# Mutating a nanobody against a DUF503 protein

The target is a DUF503 domain-containing protein from Pseudomonadota.

Target sequence: MPFSRIDNLPEGTLDADVWVAVVSLHLPEAQSLKGRRALVHPIVERAAKAGFAAADLSKGDRWQRAELAFAAVGRPGSGLKDRLSLFVDDLSRDPRLALLDVALEER

The binder starts as this nanobody, numbered sequentially rather than by an antibody scheme: QVQLVESGGGLVQAGGSLRLSCAASGRTFSKYDMGWFRQAQGKEREFVATISSDGSLIYYTNSVKGRFTISRDDATNTVYLQMNSLKPEDTAIYYCAAREAGSNTFTLRASSYDYWGQGTQVTVSS

Modelled complex:
């Protein structure tokens, strides 16, 4: 397991959920690596403002593809999965972005 | 094991509607994430819509958002794709797919779907 509960604390004292989304995007109008970065940078900024950590995992010179990761930590039952899922879904409201793949996983 | 059978495909004029159905048999349907994928001639298979086993997570590919609706009925072991405002570019073979839901895992990756129907042809004429 990449992350688990802290074992040495009293029961119920510290408990946290961690959720990760890995998202693949198609960027049909990107014409260069610079163009890809211009589309990805605002996504990373929006994630930070929404309280998520974000990473650009994109590799190589495939400028019409982006691979992004988003992560959140929160209390159990705080709706963390739903918040992250809504953020990911909202990415496709931009017609320059198309969801190709989403992997959503609790860690 | 689960077996999937699609129906409801056919020829329709642009602007028209179709409802695809996918009947599942075998193991407990309520434990499966379900999806619709499509493959146009000469193209790679692409995700169209997916719905999680409990119905709480629904995703659409951008080109169908606002026109297509995925739904599931666990009482009849059926997943549906309501397709409205159809366009010629929606022409493809449509596949129903299933994967056993992980306890806290969800994915749109076609390679993660273990069970597939035979496909149903949808042809949208201009």
């Amino acid at each position: 397991m990449p992350f688990s509960r802290i074992d040495n604390l009293p029961e119920g004292t510290l408990d946290a959920d961690v959720w990760v989304a890995v998202v693949s995007l198609h960027l049909p109008e990107a014409q260069s690596l610079k163009g890809r970065r211009a589309l990805v940078h605002p996504i990373v900024e929006r994630a930070a403002k929404a309280g998520f950590a974000a990473a650009d995992l994109s590799k190589g010179d495939r400028w019409q593809r982006a691979e992004l990761a988003f992560a959140a930590v929160g209390r159990p039952g705080s709706g963390l999965k739903d918040r992250l899922s809504l953020f990911v879904d909202d990415l496709s409201r931009d017609p320059r972005l198309a969801l190709l793949d989403v992997a959503l996983e609790e860690r | 094991q689960v077996q999937l059978v699609e129906s409801g495909g056919g020829l329709v004029q642009a602007g028209g509607s179709l409802r695809l159905s996918c009947a599942a048999s075998g193991r407990t349907f309520s434990k499966y994430d379900m999806g619709w994928f499509r493959q146009a001639q000469g193209k790679e298979r692409e995700f169209v819509a997916t719905i999680s086993s409990d119905g709480s997570l629904i995703y659409y590919t951008n080109s169908v958002k606002g026109r297509f609706t995925i739904s599931r009925d666990d009482a009849t072991n059926t997943v549906y794709l309501q397709m409205n405002s159809l366009k010629p570019e929606d022409t493809a073979i449509y596949y129903c797919a299933a994967r056993e839901a992980g306890s806290n895992t969800f994915t749109l990756r076609a390679s993660s779907y273990d069970y597939w129907g035979q496909g149903t042809q949808v042809t949208v004429s201009s």

The target site mainly comprises a helical face from K81 to R93, a strand from A98 to E106, and W19. All structures and outcomes here are computed, with nothing measured in a lab.

## 1. N104I

Binder N104, in CDR3, contacts target W19 and hydrogen-bonds to target E106. Does N104I raise predicted binding?

Result: It doesn't; predicted binding is about flat. Isoleucine rests against target A103 instead, suggesting that the original contacts are replaceable. The starting design remains the running best.

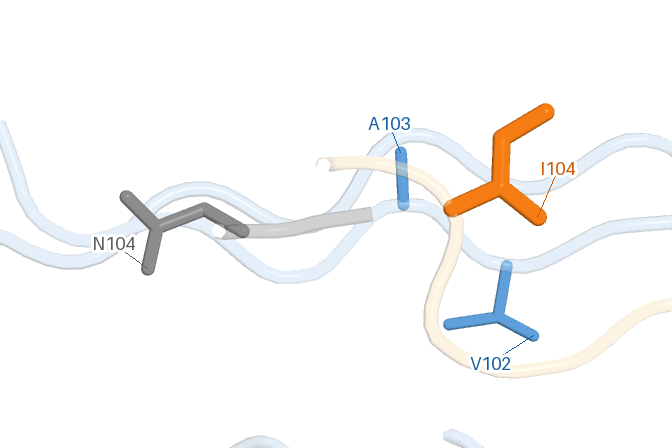
N104I near target V102 and A103, with the old binder overlaid on the new pose, old side chain gray, new orange and target residues blue. The close-ups each come from a single predicted structure, whose polar contacts are dashed; the text counts only contacts that most of the models share.

## 2. S56R+L57F+I58P

In CDR2, L57 lies against target L104, while S56 and I58 graze target K81 and D89, respectively. Does S56R+L57F+I58P weaken or strengthen the modelled grip?

Result: It weakens the modelled grip, and no reliable pose emerges. Proline may distort the backbone, but no mutation is isolated.

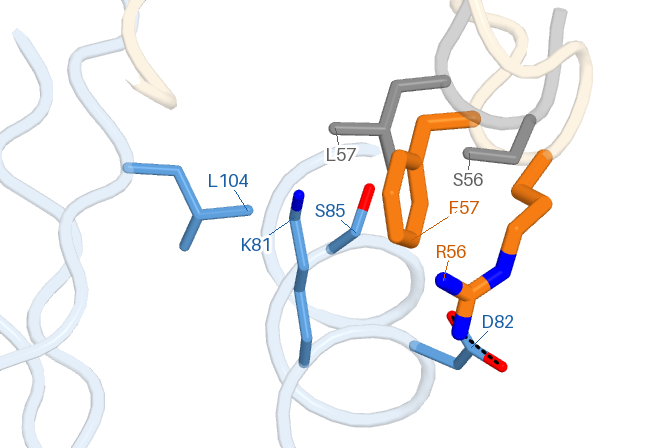
L57F and S56R with target K81, D82, S85 and L104.

## 3. S56Y+N104R+L108W

Binder S56 skims target K81, N104 meets target W19 and E106, and L108 hydrogen-bonds through its backbone to target D101. Does S56Y+N104R+L108W reduce the predicted hold?

Result: Yes, the predicted hold is reduced, and the binder's placement is uncertain. These larger side chains may together crowd the interface.

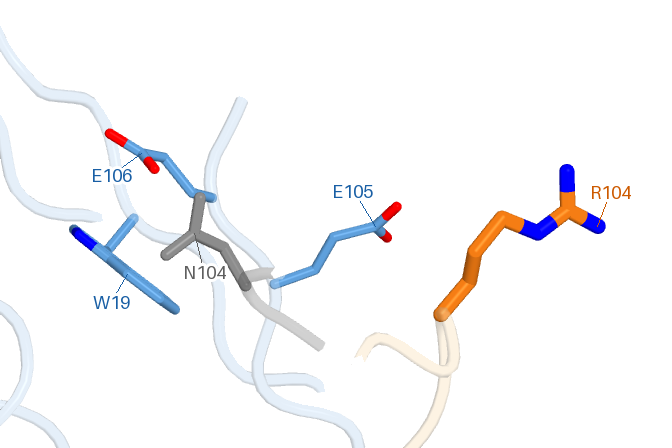
N104R, overlaid on the earlier pose, with target W19, E105 and E106.

## 4. T105M

Binder T105, in CDR3, only brushes target L104 and E105. Is T105M a help, a hindrance or neither for predicted binding?

Result: A predicted hindrance, leaving no dependable pose. Such light contacts explain little, though methionine may be too long to fit beside the strand.

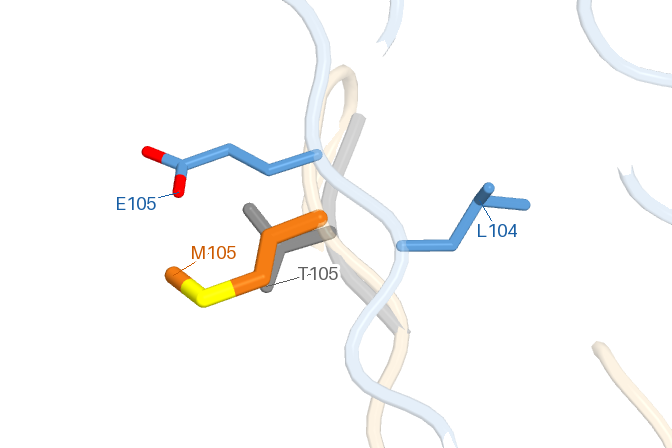
T105M with target L104 and E105.

## 5. N104S

Binder N104 touches target W19 and hydrogen-bonds to target E106. What does N104S do to predicted binding?

Result: Nothing notable; predicted binding holds steady, and the mutation is not kept. Serine sits against target E105, again suggesting that asparagine's contacts are dispensable.

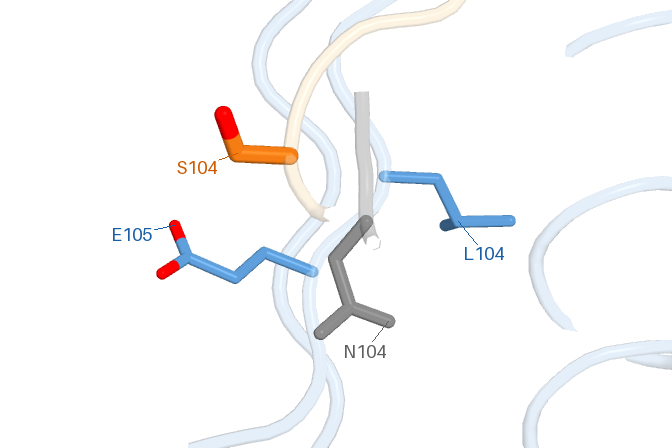
N104S with target L104 and E105, the old binder overlaid on the new pose.

## 6. I58F+T107W+R109E

Binder I58 grazes target D89, T107 skims target D101 and V102, and R109 forms a salt bridge with target D101. Does I58F+T107W+R109E tighten or loosen the modelled complex?

Result: It loosens the modelled complex, whose arrangement becomes unclear. Glutamate could repel target D101, though the added aromatic bulk may also matter.

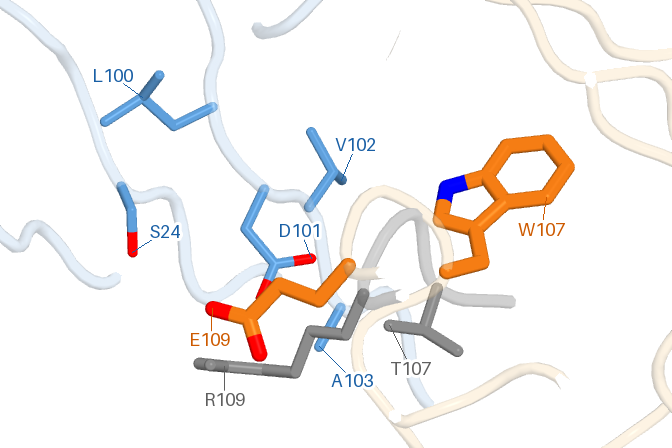
R109E and T107W, overlaid on the earlier pose, with target D101, V102 and A103.

## 7. R109K

Binder R109, in CDR3, pairs with the negative charge of target D101. Does R109K raise predicted binding?

Result: It doesn't; predicted binding is about level, so arginine stays. Lysine loses the salt bridge but touches target D101 and bonds to it through the backbone. Binder Y59, T105 and T107 gain contact with target L104, E105 and A103, respectively, perhaps compensating.

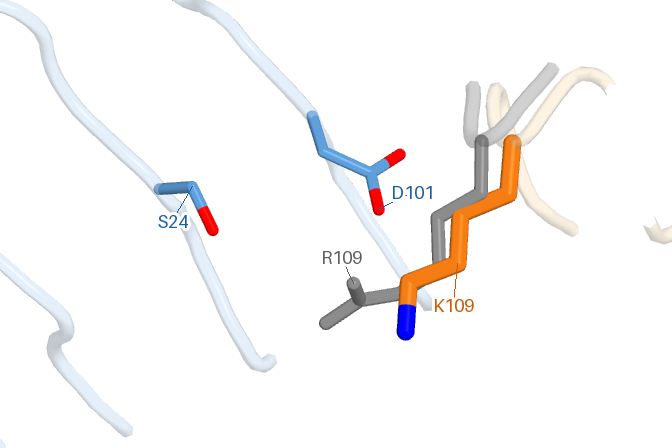
R109K with target S24 and D101.

## 8. L108E

Binder L108, in CDR3, leans on target D101 and makes a backbone hydrogen bond to it. Does L108E weaken or strengthen the predicted grip?

Result: It weakens the predicted grip, with no trustworthy pose. Replacing a hydrophobic side chain with an acid beside target D101 plausibly costs packing and adds repulsion.

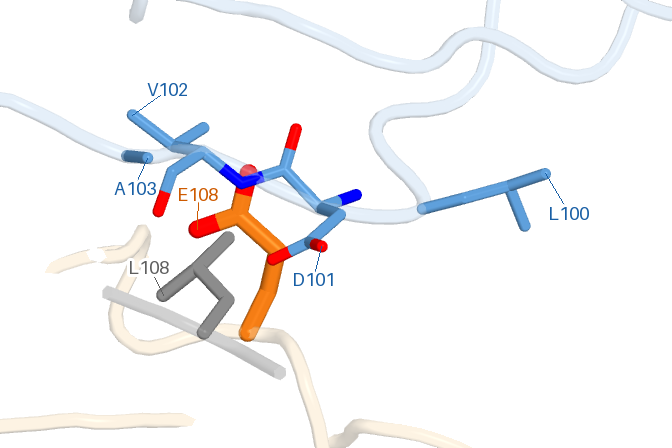
L108E, overlaid on the earlier pose, with target L100 through A103.

## 9. L57I+T105S+L108I

Binder L57 contacts target L104, T105 brushes target L104 and E105, and L108 engages target D101. Does L57I+T105S+L108I reduce the predicted hold?

Result: No, the predicted hold becomes firmer, making this variant the running best. I57 lies against K81 and S85 on the target helix, while S105 makes only glancing contact. I108 touches target D101 and V102, pairing backbones with V102. Binder F106 and T107 gain packing against target L104 and A103, respectively, and framework N62 bonds to the backbone of target L99.

Isoleucine favors an extended backbone, which may help CDR3 align with the target strand, but no single mutation can be credited.

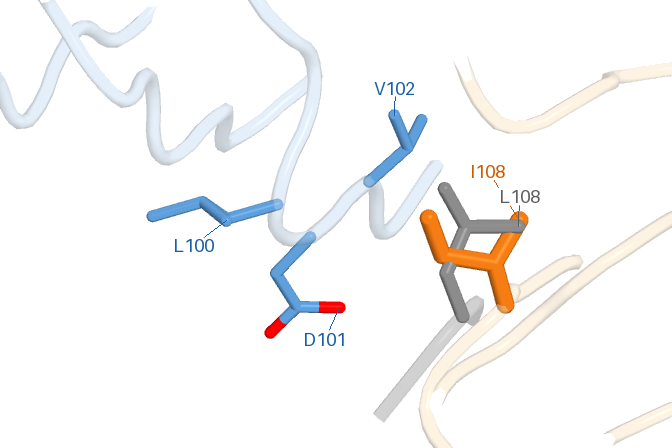
L108I with target L100, D101 and V102.

## 10. G102S

Binder G102, in CDR3, has no lasting contact with the target. Is G102S a help, a hindrance or neither for predicted binding?

Result: A predicted help, so it joins the running best. Serine makes no stable contact either, so contacts don't explain the gain. Replacing flexible glycine might steady the loop.

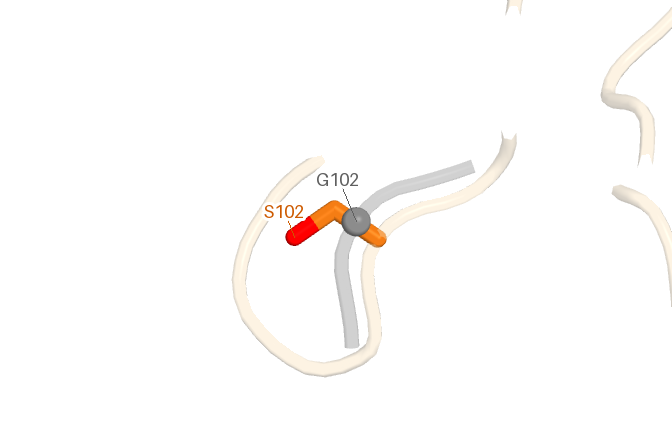
G102S, with no target residue near enough to draw.

## 11. I58K+N104M+R109Y

Binder I58 grazes target D89, N104 now pairs backbones with target E106, and R109 salt-bridges to target D101. What does I58K+N104M+R109Y do to predicted binding?

Result: It greatly weakens predicted binding and leaves the pose unresolved. Losing the positive charge beside target D101 may contribute, although the other mutations cannot be ruled out.

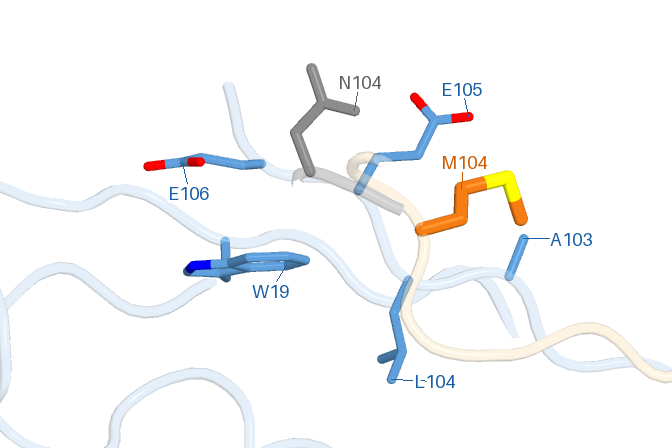
N104M, overlaid on the earlier pose, with target W19 and A103 through E106.

## 12. Y59H+F106V+I108M

Binder Y59, in CDR2, spans target S85, V88, D89 and V102. Binder F106 and I108 pair backbones with target L104 and V102, respectively. Does Y59H+F106V+I108M tighten or loosen the modelled complex?

Result: It loosens the modelled complex sharply, and the pose shifts. V106 now pairs with target V102 and M108 with target L100, a slip of two residues along the strand. H59 hydrogen-bonds to target D89, but binder I57 loses its helix contacts. The original side chains probably favor an alignment that engages helix and strand together.

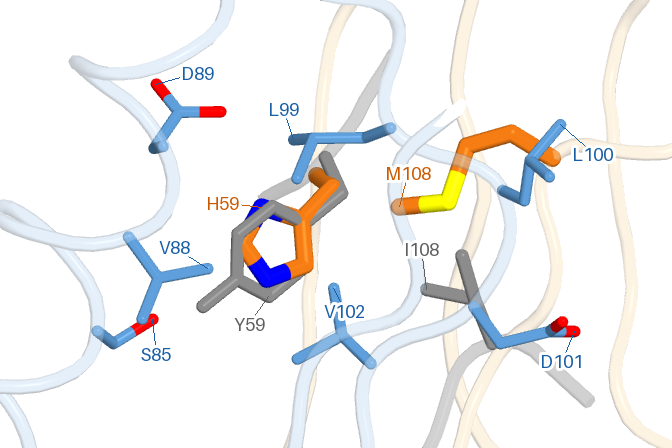
Y59H and I108M with target S85, V88, D89 and L99 through V102.

## 13. I57S+I108Y+R109F

Binder I57 rests on target K81 and S85, I108 meets target D101 and V102, and R109 salt-bridges to target D101. Does I57S+I108Y+R109F weaken or strengthen the predicted grip?

Result: It weakens the predicted grip severely, and no convincing pose appears. Reduced helix packing, crowding at the strand and the missing charge could each contribute.

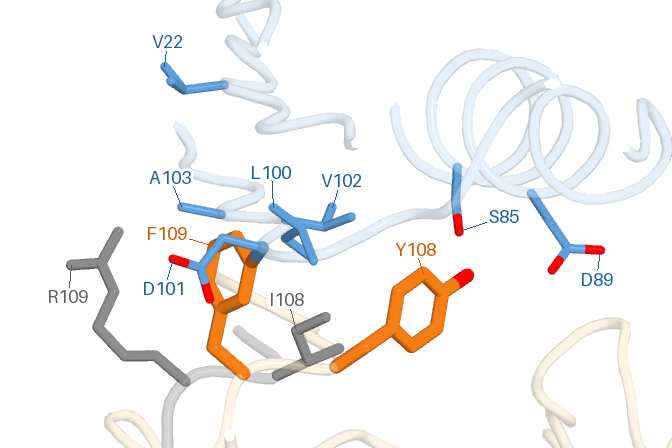
R109F and I108Y with target residues including L100, D101 and V102.

## 14. S56Y+N104L+T107M

Binder S56 skims target D82, and N104 pairs with target E106. Binder T107 touches target A103 and hydrogen-bonds to the backbone of target V102. Does S56Y+N104L+T107M reduce the predicted hold?

Result: Yes, the predicted hold is greatly reduced, with placement uncertain. Methionine lacks threonine's hydrogen-bonding hydroxyl, one possible cause among the combined changes.

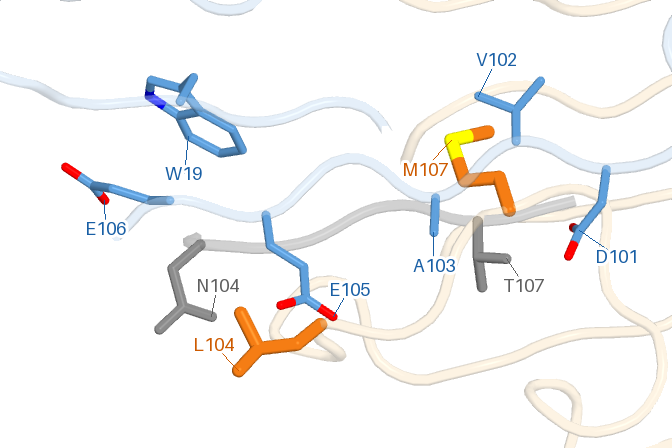
N104L and T107M, overlaid on the earlier pose, with target W19, V102, A103 and E106.

## 15. Y59R+F106L+I108V

Binder Y59 bridges the target helix and target V102, F106 lies against target L104, and I108 against target D101 and V102. Is Y59R+F106L+I108V a help, a hindrance or neither for predicted binding?

Result: A large predicted hindrance, without a reliable pose. Removing both aromatic rings while shortening isoleucine probably sacrifices packing, though their separate effects are unknown.

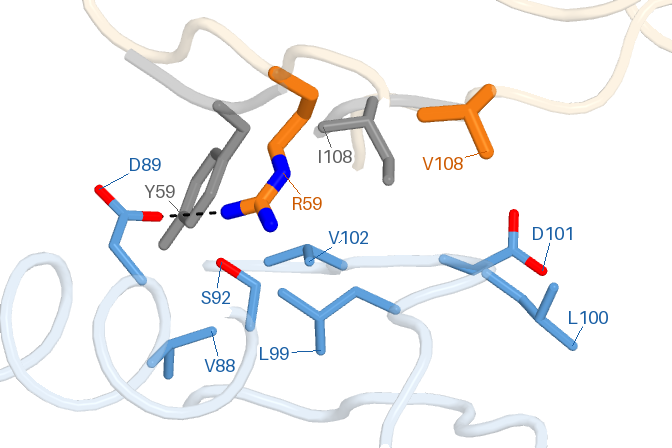
Y59R and I108V with target V88, D89, S92 and L99 through V102.

## 16. F106I

Binder F106, in CDR3, presses against target L104, and their backbones hydrogen-bond. What does F106I do to predicted binding?

Result: It greatly weakens predicted binding, and the pose becomes doubtful. Isoleucine is also hydrophobic, so the ring's size or flat shape seems to matter. Its removal may also contribute to the losses in variants 12 and 15.

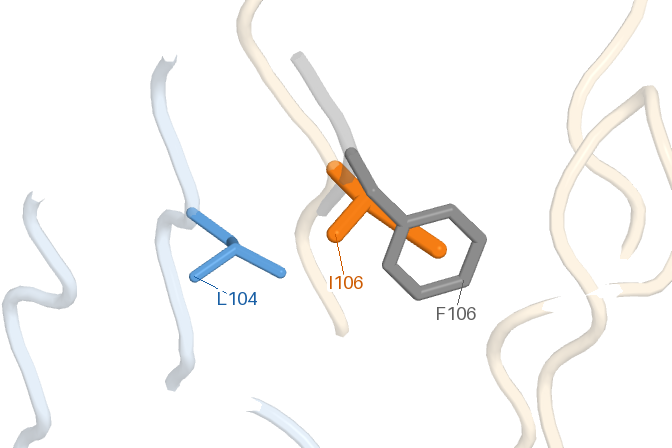
F106I with target L104.

## 17. N104H

Binder N104 touches target E106 and pairs with its backbone. Does N104H reduce the predicted hold or make it firmer?

Result: The predicted hold becomes firmer, and this variant becomes the running best. Histidine keeps those contacts and adds a hydrogen bond to target E106, while binder N62 gains packing and hydrogen bonding with target S92. Histidine can donate a hydrogen bond to an acid, which may secure this end of the pairing.

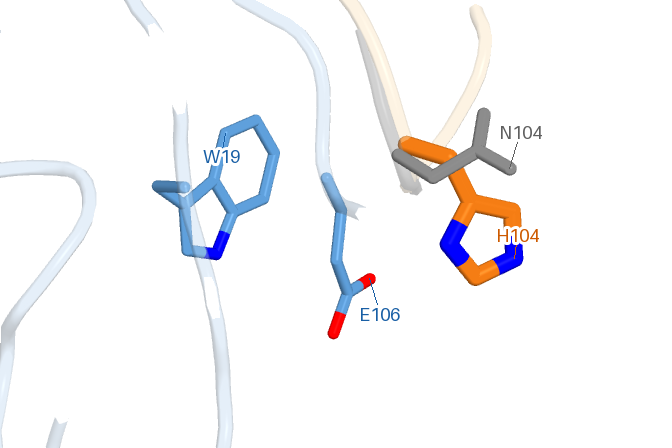
N104H with target W19 and E106.

## What this target wants

The overall best carries L57I+G102S+N104H+T105S+L108I. It is predicted to bind far better than the start, with moderate confidence in the modelled interface.

Final sequence: QVQLVESGGGLVQAGGSLRLSCAASGRTFSKYDMGWFRQAQGKEREFVATISSDGSIIYYTNSVKGRFTISRDDATNTVYLQMNSLKPEDTAIYYCAAREASSHSFTIRASSYDYWGQGTQVTVSS

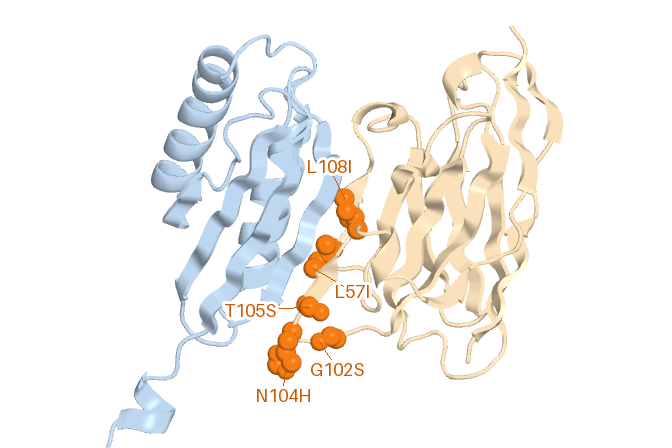
The final complex, with the target pale blue, the binder pale orange and side chains that differ from the start as orange spheres.

The predictions favor a CDR3 running along the target strand, with binder H104, F106 and I108 pairing backbones with target E106, L104 and V102. The clearest side-chain preference is phenylalanine at binder position 106. Histidine at 104 and serine at 102 each help individually. The contacts also suggest keeping a hydroxyl at 107, a branched hydrophobic residue at 108 and a positive charge at 109.

At the target helix, the favored design uses hydrophobic I57 and aromatic Y59. Its polar framework residues, never mutated here, add support: N62 bonds to the target backbone, and K65 salt-bridges to target D89.

The predictions disfavor an acid at binder position 108, methionine at 105 and losing the ring at 106. Less certainly, since the evidence comes from combined mutations, they argue against replacing binder Y59, T107 or the charge at 109, or placing bulky aromatics at 108.